The binder covered a largely nonpolar surface, formed by helices and neighboring loops, on the 16S rRNA (uracil(1498)-N(3))-methyltransferase of Helicobacter pylori. Nothing was measured in a laboratory: all structures and outcomes were computed predictions.

Target sequence: MASKKTHLILSVIEIKSVEKILPFLNQLGVSKLSLFYADFSQRNEKIDSTKLERFQKILIHSCEQCGRSALMELEVFSNTKEVLKAYPKASVLDFKGETLPASVGFEKGVIIGPEGGFSEPERECFKEREIYRIPLDMVLKSESACVFVASIAQI

Starting binder sequence: DDELLERLARAVEERNGQEAVGVAVELLRKTSTYDAAFVAFFAASLALLFDDDDDDDDDEFEEQFERRAKRLR

Here is the predicted structure of the unmutated complex.
């Protein structure tokens, strides 16, 4: 049987942080990474076609090194509402959620917010969604949360 | 088991992120538990995300890695 697909939906953070985790998300079997500008995402560095080409080159190099044959899909959304329209069943990672389940492949997507969290209007848009938390007593950077979700998706 | 955990600890000490993730994936395939997922996560984080200027935050990650790896034993 084919393994379950993992879909991460990450709010835009520093570009160098995204580049740092891409090879490792690739090795952990992430099938799609969607990026979006949450209300509190940084806007100092825009993800344009040049940045996406660079991400793609990083992923191709990672596949060559680790032997993975299928490329991770990349996409970018302008805001949170467009993400929610595209992925109506995606869950949301939030401090006050239920413990993130180990057995879910996250094919419907897991939305990960910026370090500043989500705005009040955004949280209202999430009210009907499954809300999960990472069961750690420490605050994680968004890129660390991505690595954690990818790791438990392998269970 | 013990061999995988020893390999993982070496990869973390050497900050060899590619090796750490590869061994972590092997560990997860053999032991599909939250403890294994935490060990994989802390090892990957230590090997990848704290590469240049260490600060006191990685001490907490090292403690969590050691404690949970011992629990898997």
């Amino acid at each position: 049987m084919a393994s379950k697909k993992t879909h991460l939906i990450l709010s835009v953070i520093e570009i160098k942080s995204v580049e740092k985790i891409l090879p490792f998300l690739n090795q952990l079997g992430v099938s799609k990474l969607s990026l979006f500008y949450a209300d509190f995402s940084q806007r100092n560095e825009k993800i344009d076609s040049t940045k996406l080409e660079r991400f793609q080159k990083i992923l191709i190099h990672s596949c060559e090194q680790c032997g993975r044959s299928a490329l991770m899909e990349l996409e970018v959304f302008s805001n949170t509402k467009e993400v929610l329209k595209a992925y109506p069943k995606a869950s949301v990672l939030d401090f006050k959620g239920e413990t993130l389940p180990a057995s879910v492949g996250f094919e419907k997507g897991v939305i990960i917010g910026p370090e500043g969290g989500f705005s009040e209007p955004e949280r209202e848009c999430f009210k009907e969604r499954e809300i999960y938390r990472i069961p750690l007593d420490m605050v994680l950077k968004s890129e660390s949360a991505c690595v954690f979700v990818a790791s438990i998706a392998q269970i | 088991d013990d061999e995988l955990l020893e390999r993982l600890a070496r990869a973390v000490e050497e900050r060899n992120g590619q090796e750490a993730v590869g061994v972590a994936v092997e560990l997860l395939r053999k032991t599909s538990t939250y403890d294994a997922a935490f060990v994989a996560f802390f090892a990957a984080s230590l090997a990848l995300l704290f590469d240049d200027d260490d600060d006191d935050d990685d001490d907490e990650f090292e403690e969590q890695f050691e404690r949970r790896a011992k629990r898997l034993r």

The 73-residue minibinder met this surface mainly through helices 2 and 3. Each trial was made on, and compared with, the best design so far, called the reference. Mutations always refer to the binder.

Trial 1 introduced L28N in helix 2, where the leucine had packed against target S151 and Q154. The variant scored below the reference, and the model could not place it reliably. A shorter, polar amide was probably a poor substitute for leucine's nonpolar surface.

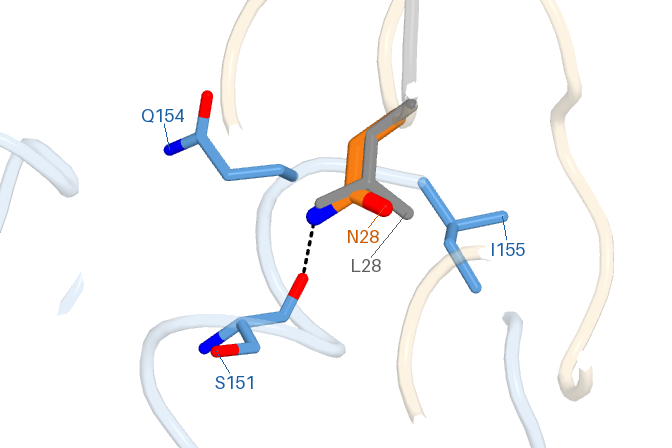
L28N beside target S151, Q154 and I155, with the old side chain gray, the new one orange and target residues blue. Dashes in these pictures mark polar contacts in a single prediction; the text goes by what most predictions agree on, which may be fewer bonds.

In trial 2, S32G removed a loop side chain that had rested on target I155. The variant was predicted to bind more tightly and became the reference. The glycine only grazed I155, while binder R29 gained a hydrogen bond to the backbone of target Q27. Binder Y34 lost its hydrogen bond to the backbone of target L100, and binder F42 left target L136. Glycine's flexibility may have let the flanking helices settle differently.

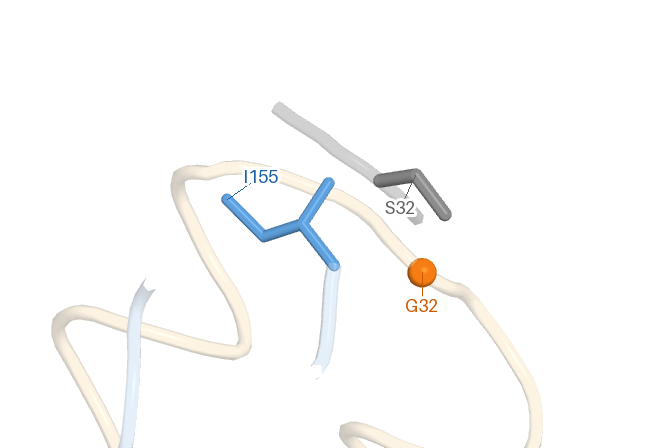
S32G next to target I155.

Trial 3 combined G22Y and F41L. The glycine, in helix 2, had only brushed target Q27, whereas the phenylalanine, in helix 3, had packed against target L136, L140, S144, V147 and F148. The pair scored below the reference and gave no dependable pose. Leucine may have underfilled the pocket, or tyrosine may have crowded helix 2; the two effects were not separated.

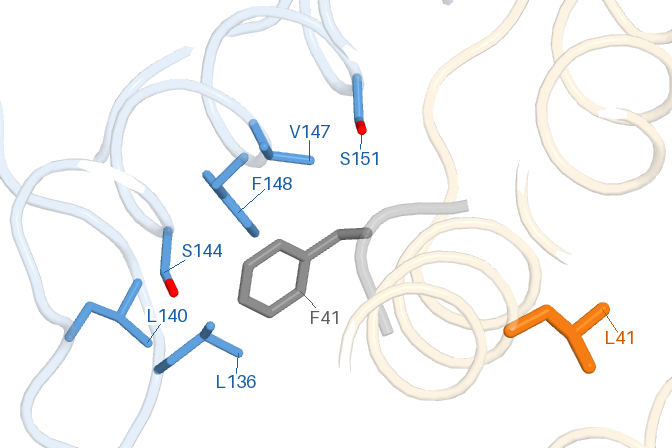
F41L, laid onto the earlier pose, among target L136, L140, S144, V147, F148 and S151.

Trial 4 paired A9E, at a helix 1 position with no lasting target contact, with V25A, whose valine had lain against target Q27 and L28. This design scored above the reference and replaced it. Binder E9 made no lasting contact either, A25 touched the valine's partners only lightly, and binder V21 gained packing on target Q27. A smaller side chain may have eased the approach of helix 2, but neither mutation was tested alone.

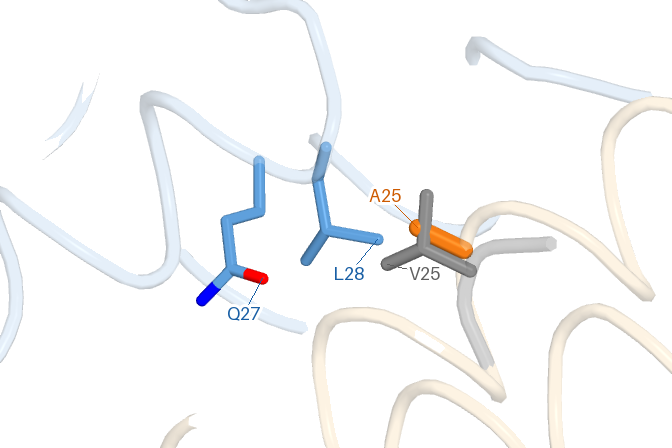
V25A facing target Q27 and L28.

Trial 5 tested L48F in helix 3, where the leucine had contacted target K20, I21 and F24. Predicted binding was weaker. The phenylalanine kept K20 and F24 but missed I21, and binder A47 lost target F24. A new salt bridge from binder D51 to target K20 and renewed packing of binder F42 on target L136 did not compensate. The flat ring probably fitted less well than branched leucine.

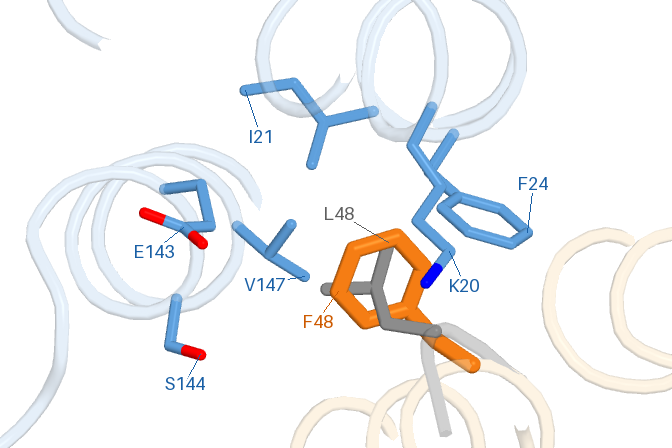
L48F with target K20, I21, F24, E143, S144 and V147.

In trial 6, A40M lengthened a helix 3 residue that had just reached target L28 and S151. The variant scored far below the reference. The methionine packed on target L28, but binder V21 lost target Q27 and binder E60 lost target M138. Losses so far apart suggested that the extra bulk disturbed the seating of the whole binder.

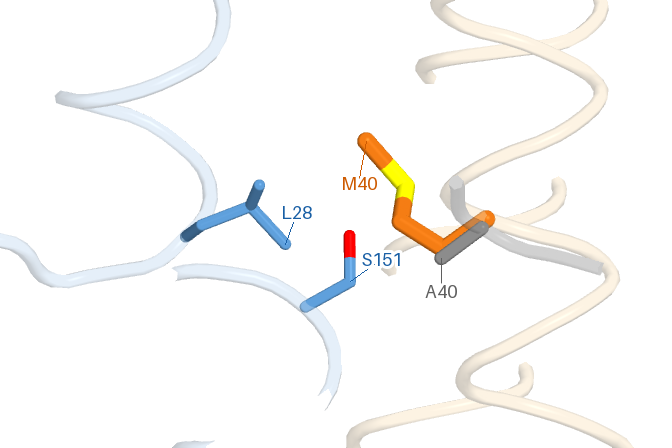
A40M near target L28 and S151.

Trial 7 made A44I in helix 3, where the alanine had sat against target V147. The variant was predicted to bind more weakly. The isoleucine reached target F24 as well as V147, and binder Y34, F42 and D51 gained contacts. However, binder A47 lost target F24 and binder L48 lost target I21, so the larger side chain may have displaced its neighbors.

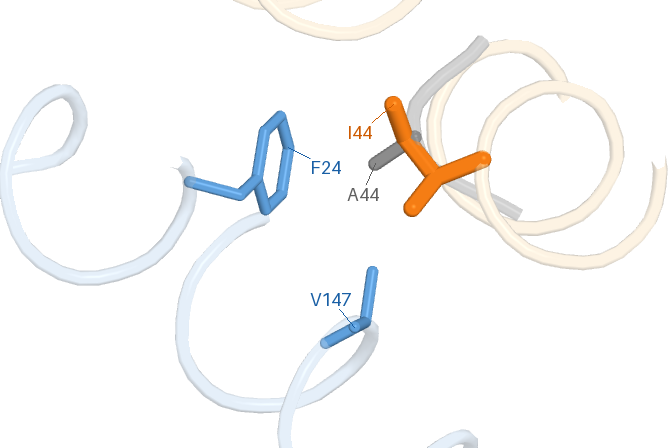
A44I with target F24 and V147.

Trial 8 joined R29K to L48F. The helix 2 arginine had lightly touched target Q27 and Q154, and the leucine had packed on target K20, I21 and F24. The pair scored far below the reference. The lysine held no lasting contact, the phenylalanine kept only F24, and binder A47 lost that same residue, although binder Y34 regained its bond to target L100. The drop exceeded that of L48F alone, suggesting that R29K added a cost in this combination.

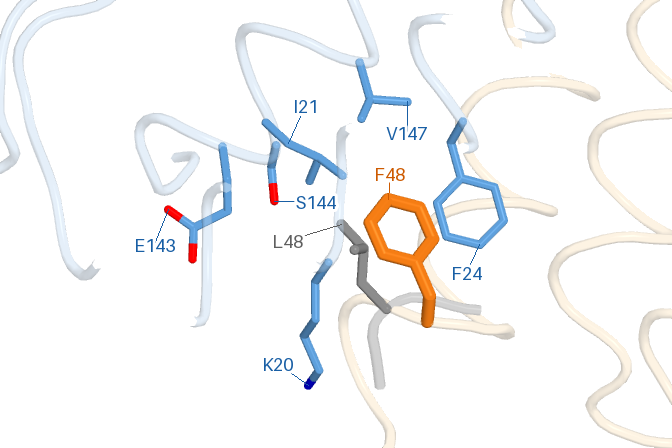
L48F from trial 8, with target K20, I21, F24, E143, S144 and V147.

Trial 9 introduced A37K at a helix 3 alanine nestled against target S151, I152 and I155. The variant scored about level with the reference and was not kept. The binder adopted a different pose, with the lysine making no lasting target contact. A long, charged side chain probably could not fit the original site, so the tie did not show that this site tolerated lysine.

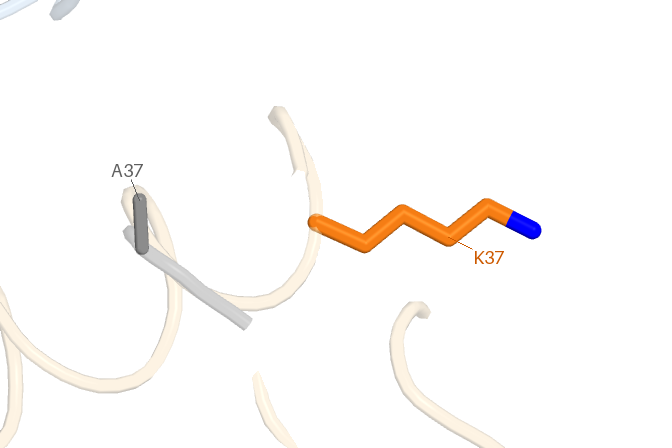
A37K, with the old binder laid onto the new pose and no target residue close enough to be drawn.

Trial 10 combined A37K, again at the alanine facing target S151, I152 and I155, with F38I, whose ring had packed on target L136 and F148. Predicted binding was far weaker, and no reliable pose emerged. Since A37K alone had tied, losing the aromatic ring probably mattered, either by itself or together with the lysine.

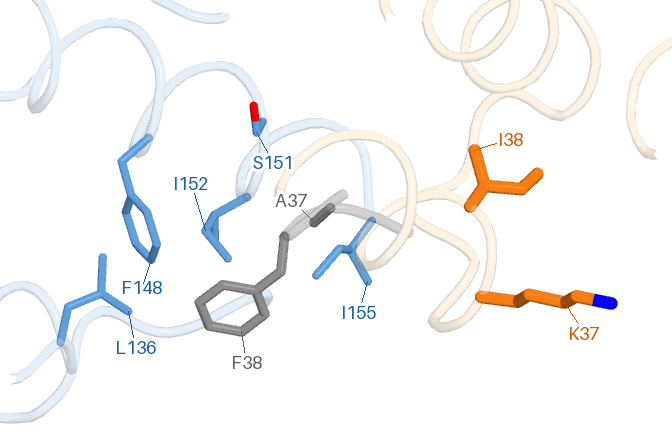
A37K and F38I, laid onto the earlier pose, with target L136, F148, S151, I152 and I155.

Trial 11 made F41Y and E60D. The phenylalanine had filled the pocket of target L136, L140, S144, V147 and F148, and the helix 4 glutamate had leaned on target M138. The design scored far below the reference, and its placement was uncertain. Burying a hydroxyl in a mostly nonpolar pocket may have been costly, although the shorter aspartate could also have contributed.

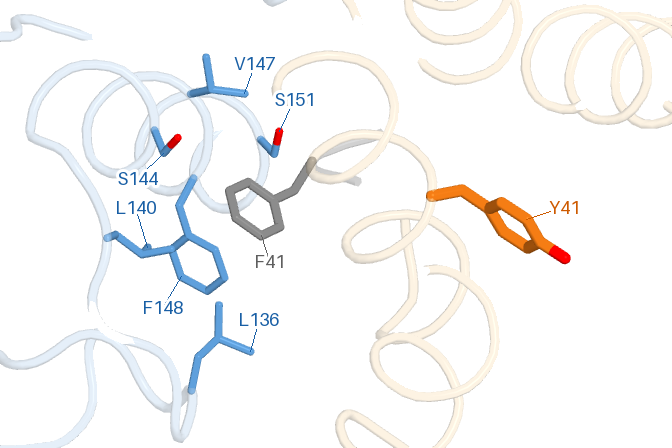
F41Y, laid onto the earlier pose, among target L136, L140, S144, V147, F148 and S151.

In trial 12, D2E, at a helix 1 position with no regular target contact, accompanied L48F at the leucine touching target K20, I21 and F24. The variant scored below the reference. The glutamate made no lasting contact, the phenylalanine again missed I21, and binder A47 lost target F24 while binder F42 gained target L136. The resemblance to trial 5 pointed to L48F as the likely cause.

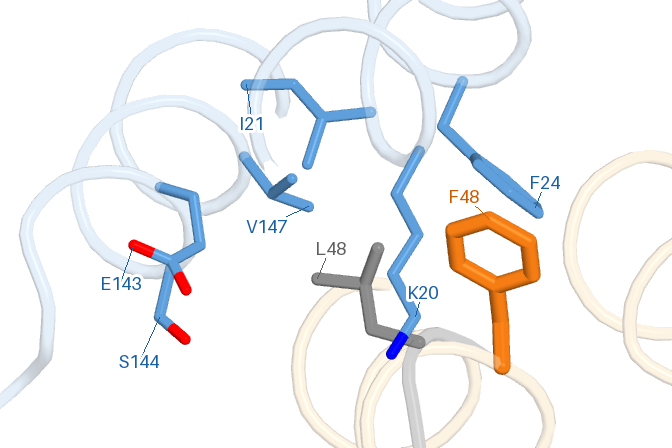
L48F from trial 12, with target K20, I21, F24, E143, S144 and V147.

Trial 13 shortened the same leucine, with its contacts to target K20, I21 and F24, through L48V. The variant was predicted to bind more weakly. Valine retained only F24, apparently lacking the reach for the other two.

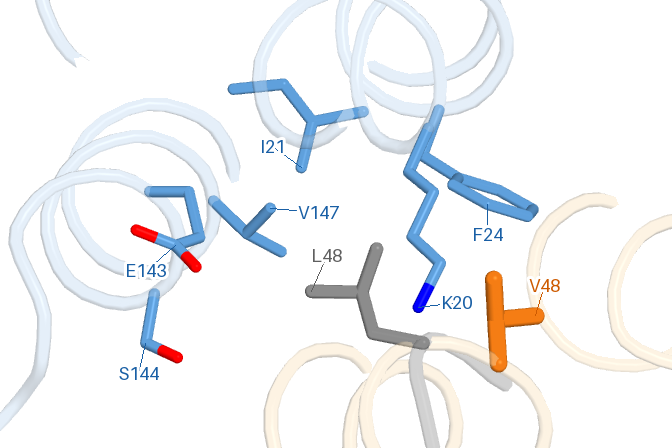
L48V with target K20, I21, F24, E143, S144 and V147.

Trial 14 used L48A to trim that three-way contact residue to a methyl group. It scored below the reference. Alanine likewise touched only target F24. Every replacement at this position had lost target I21, suggesting that leucine's length and shape mattered beyond its nonpolar character.

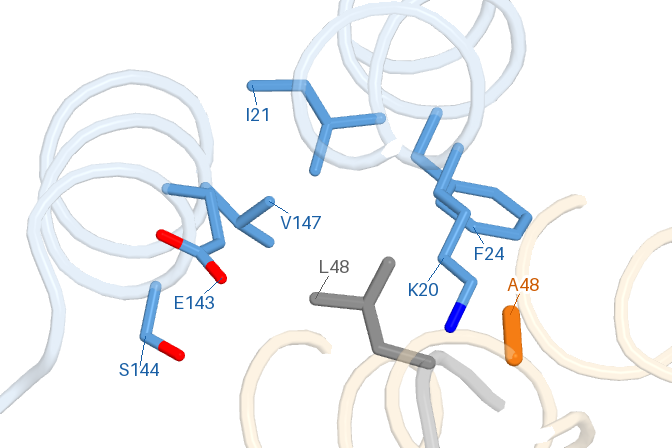
L48A with target K20, I21, F24, E143, S144 and V147.

In trial 15, A47G removed a helix 3 methyl group that had packed on target F24. Predicted binding weakened. The glycine hardly met F24, though binder Q18 gained a hydrogen bond to target Q27. Both the lost packing and glycine's low helix propensity could have contributed.

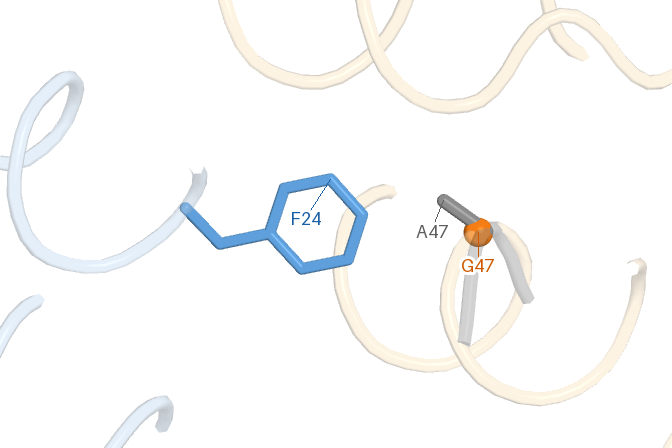
A47G beside target F24.

Trial 16 tested S45M in helix 3, where the serine had only skimmed target S144. The variant was predicted to bind more tightly and became the reference. The methionine packed against target S144 and V147. Its flexible, nonpolar chain probably filled space that serine had left open.

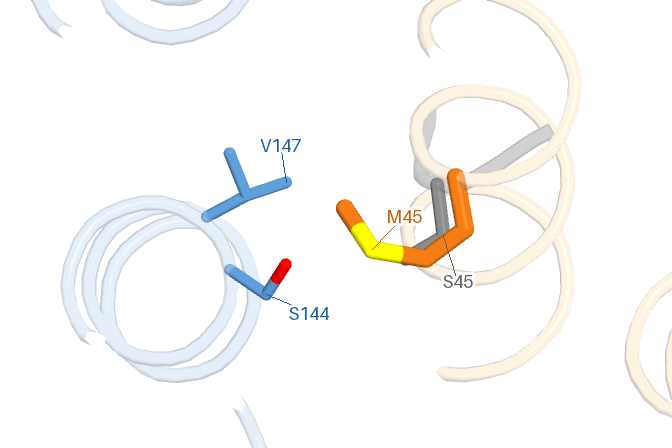
S45M with target S144 and V147.

Trial 17 made R29K alone, at an arginine that in this reference hydrogen-bonded to the backbone of target Q27. Predicted binding was essentially unchanged, and the reference stayed. The lysine made no lasting contact, so the hydrogen bond appeared to contribute little in this background.

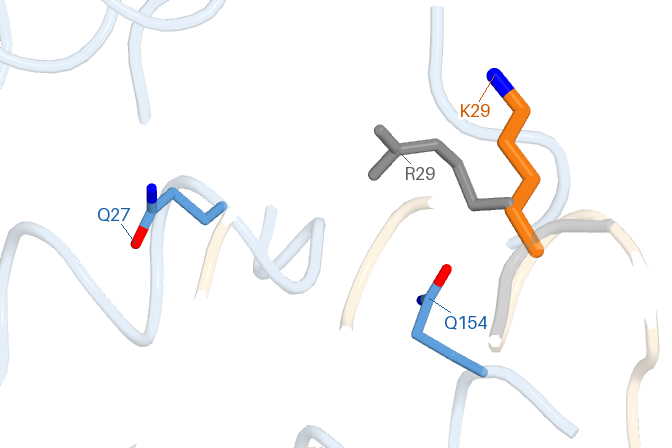
R29K near target Q27 and Q154.

Trial 18 combined A37K and L48F, replacing the alanine against target S151, I152 and I155 and the leucine against target K20, I21 and F24. The pair scored below the reference. The pose changed, and neither new residue kept steady contact with the target. The shift echoed trial 9 and may have arisen from the lysine, but the loss could not be assigned to one mutation.

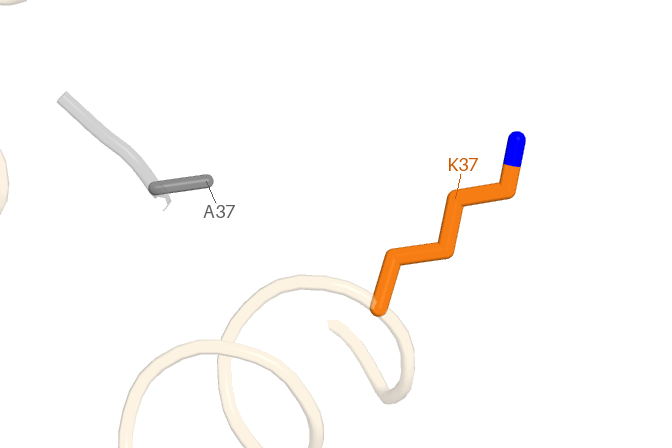
A37K from trial 18, with the old binder laid onto the new pose and no target residue near enough to be drawn.

The best design came from trial 16 and carried A9E, V25A, S32G and S45M. It scored far above the starting binder, and its interface was modelled with confidence.

Final binder sequence: DDELLERLERAVEERNGQEAVGVAAELLRKTGTYDAAFVAFFAAMLALLFDDDDDDDDDEFEEQFERRAKRLR

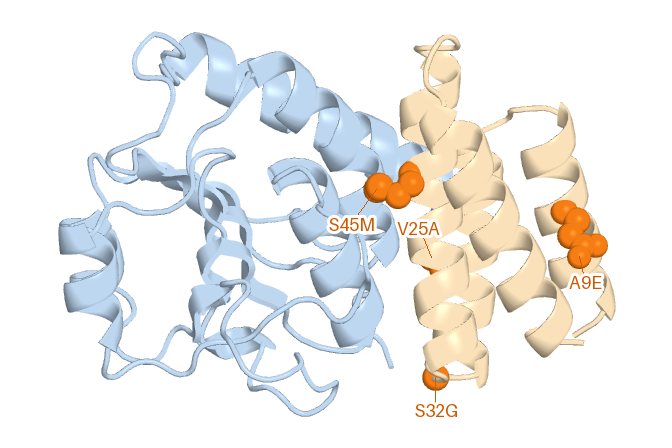
The final complex, with the target pale blue, the binder pale orange and side chains that differ from the start as orange spheres.

Overall, the predictions favored a closely fitted, nonpolar face on binder helix 3. Binder F38 and F41 covered the patch around target L136 and F148, and every variant altering them, always alongside a second mutation, lost a reliable pose. Leucine was preferred at binder position 48, spanning target K20, I21 and F24, and methionine at 45, against target S144 and V147. Alanine suited binder positions 40, 44 and 47, and at 37 it preserved the original pose.

Around this core, the predictions favored leucine at binder position 28, glycine at 32 and, with less certainty, alanine at 25. Binder V21, Y34, E60 and F61 supplied further contacts whose individual value was not tested. The changes to avoid were added bulk at binder positions 40 and 44, lysine at 37, asparagine at 28, glycine at 47, and a ring or a shorter side chain at 48.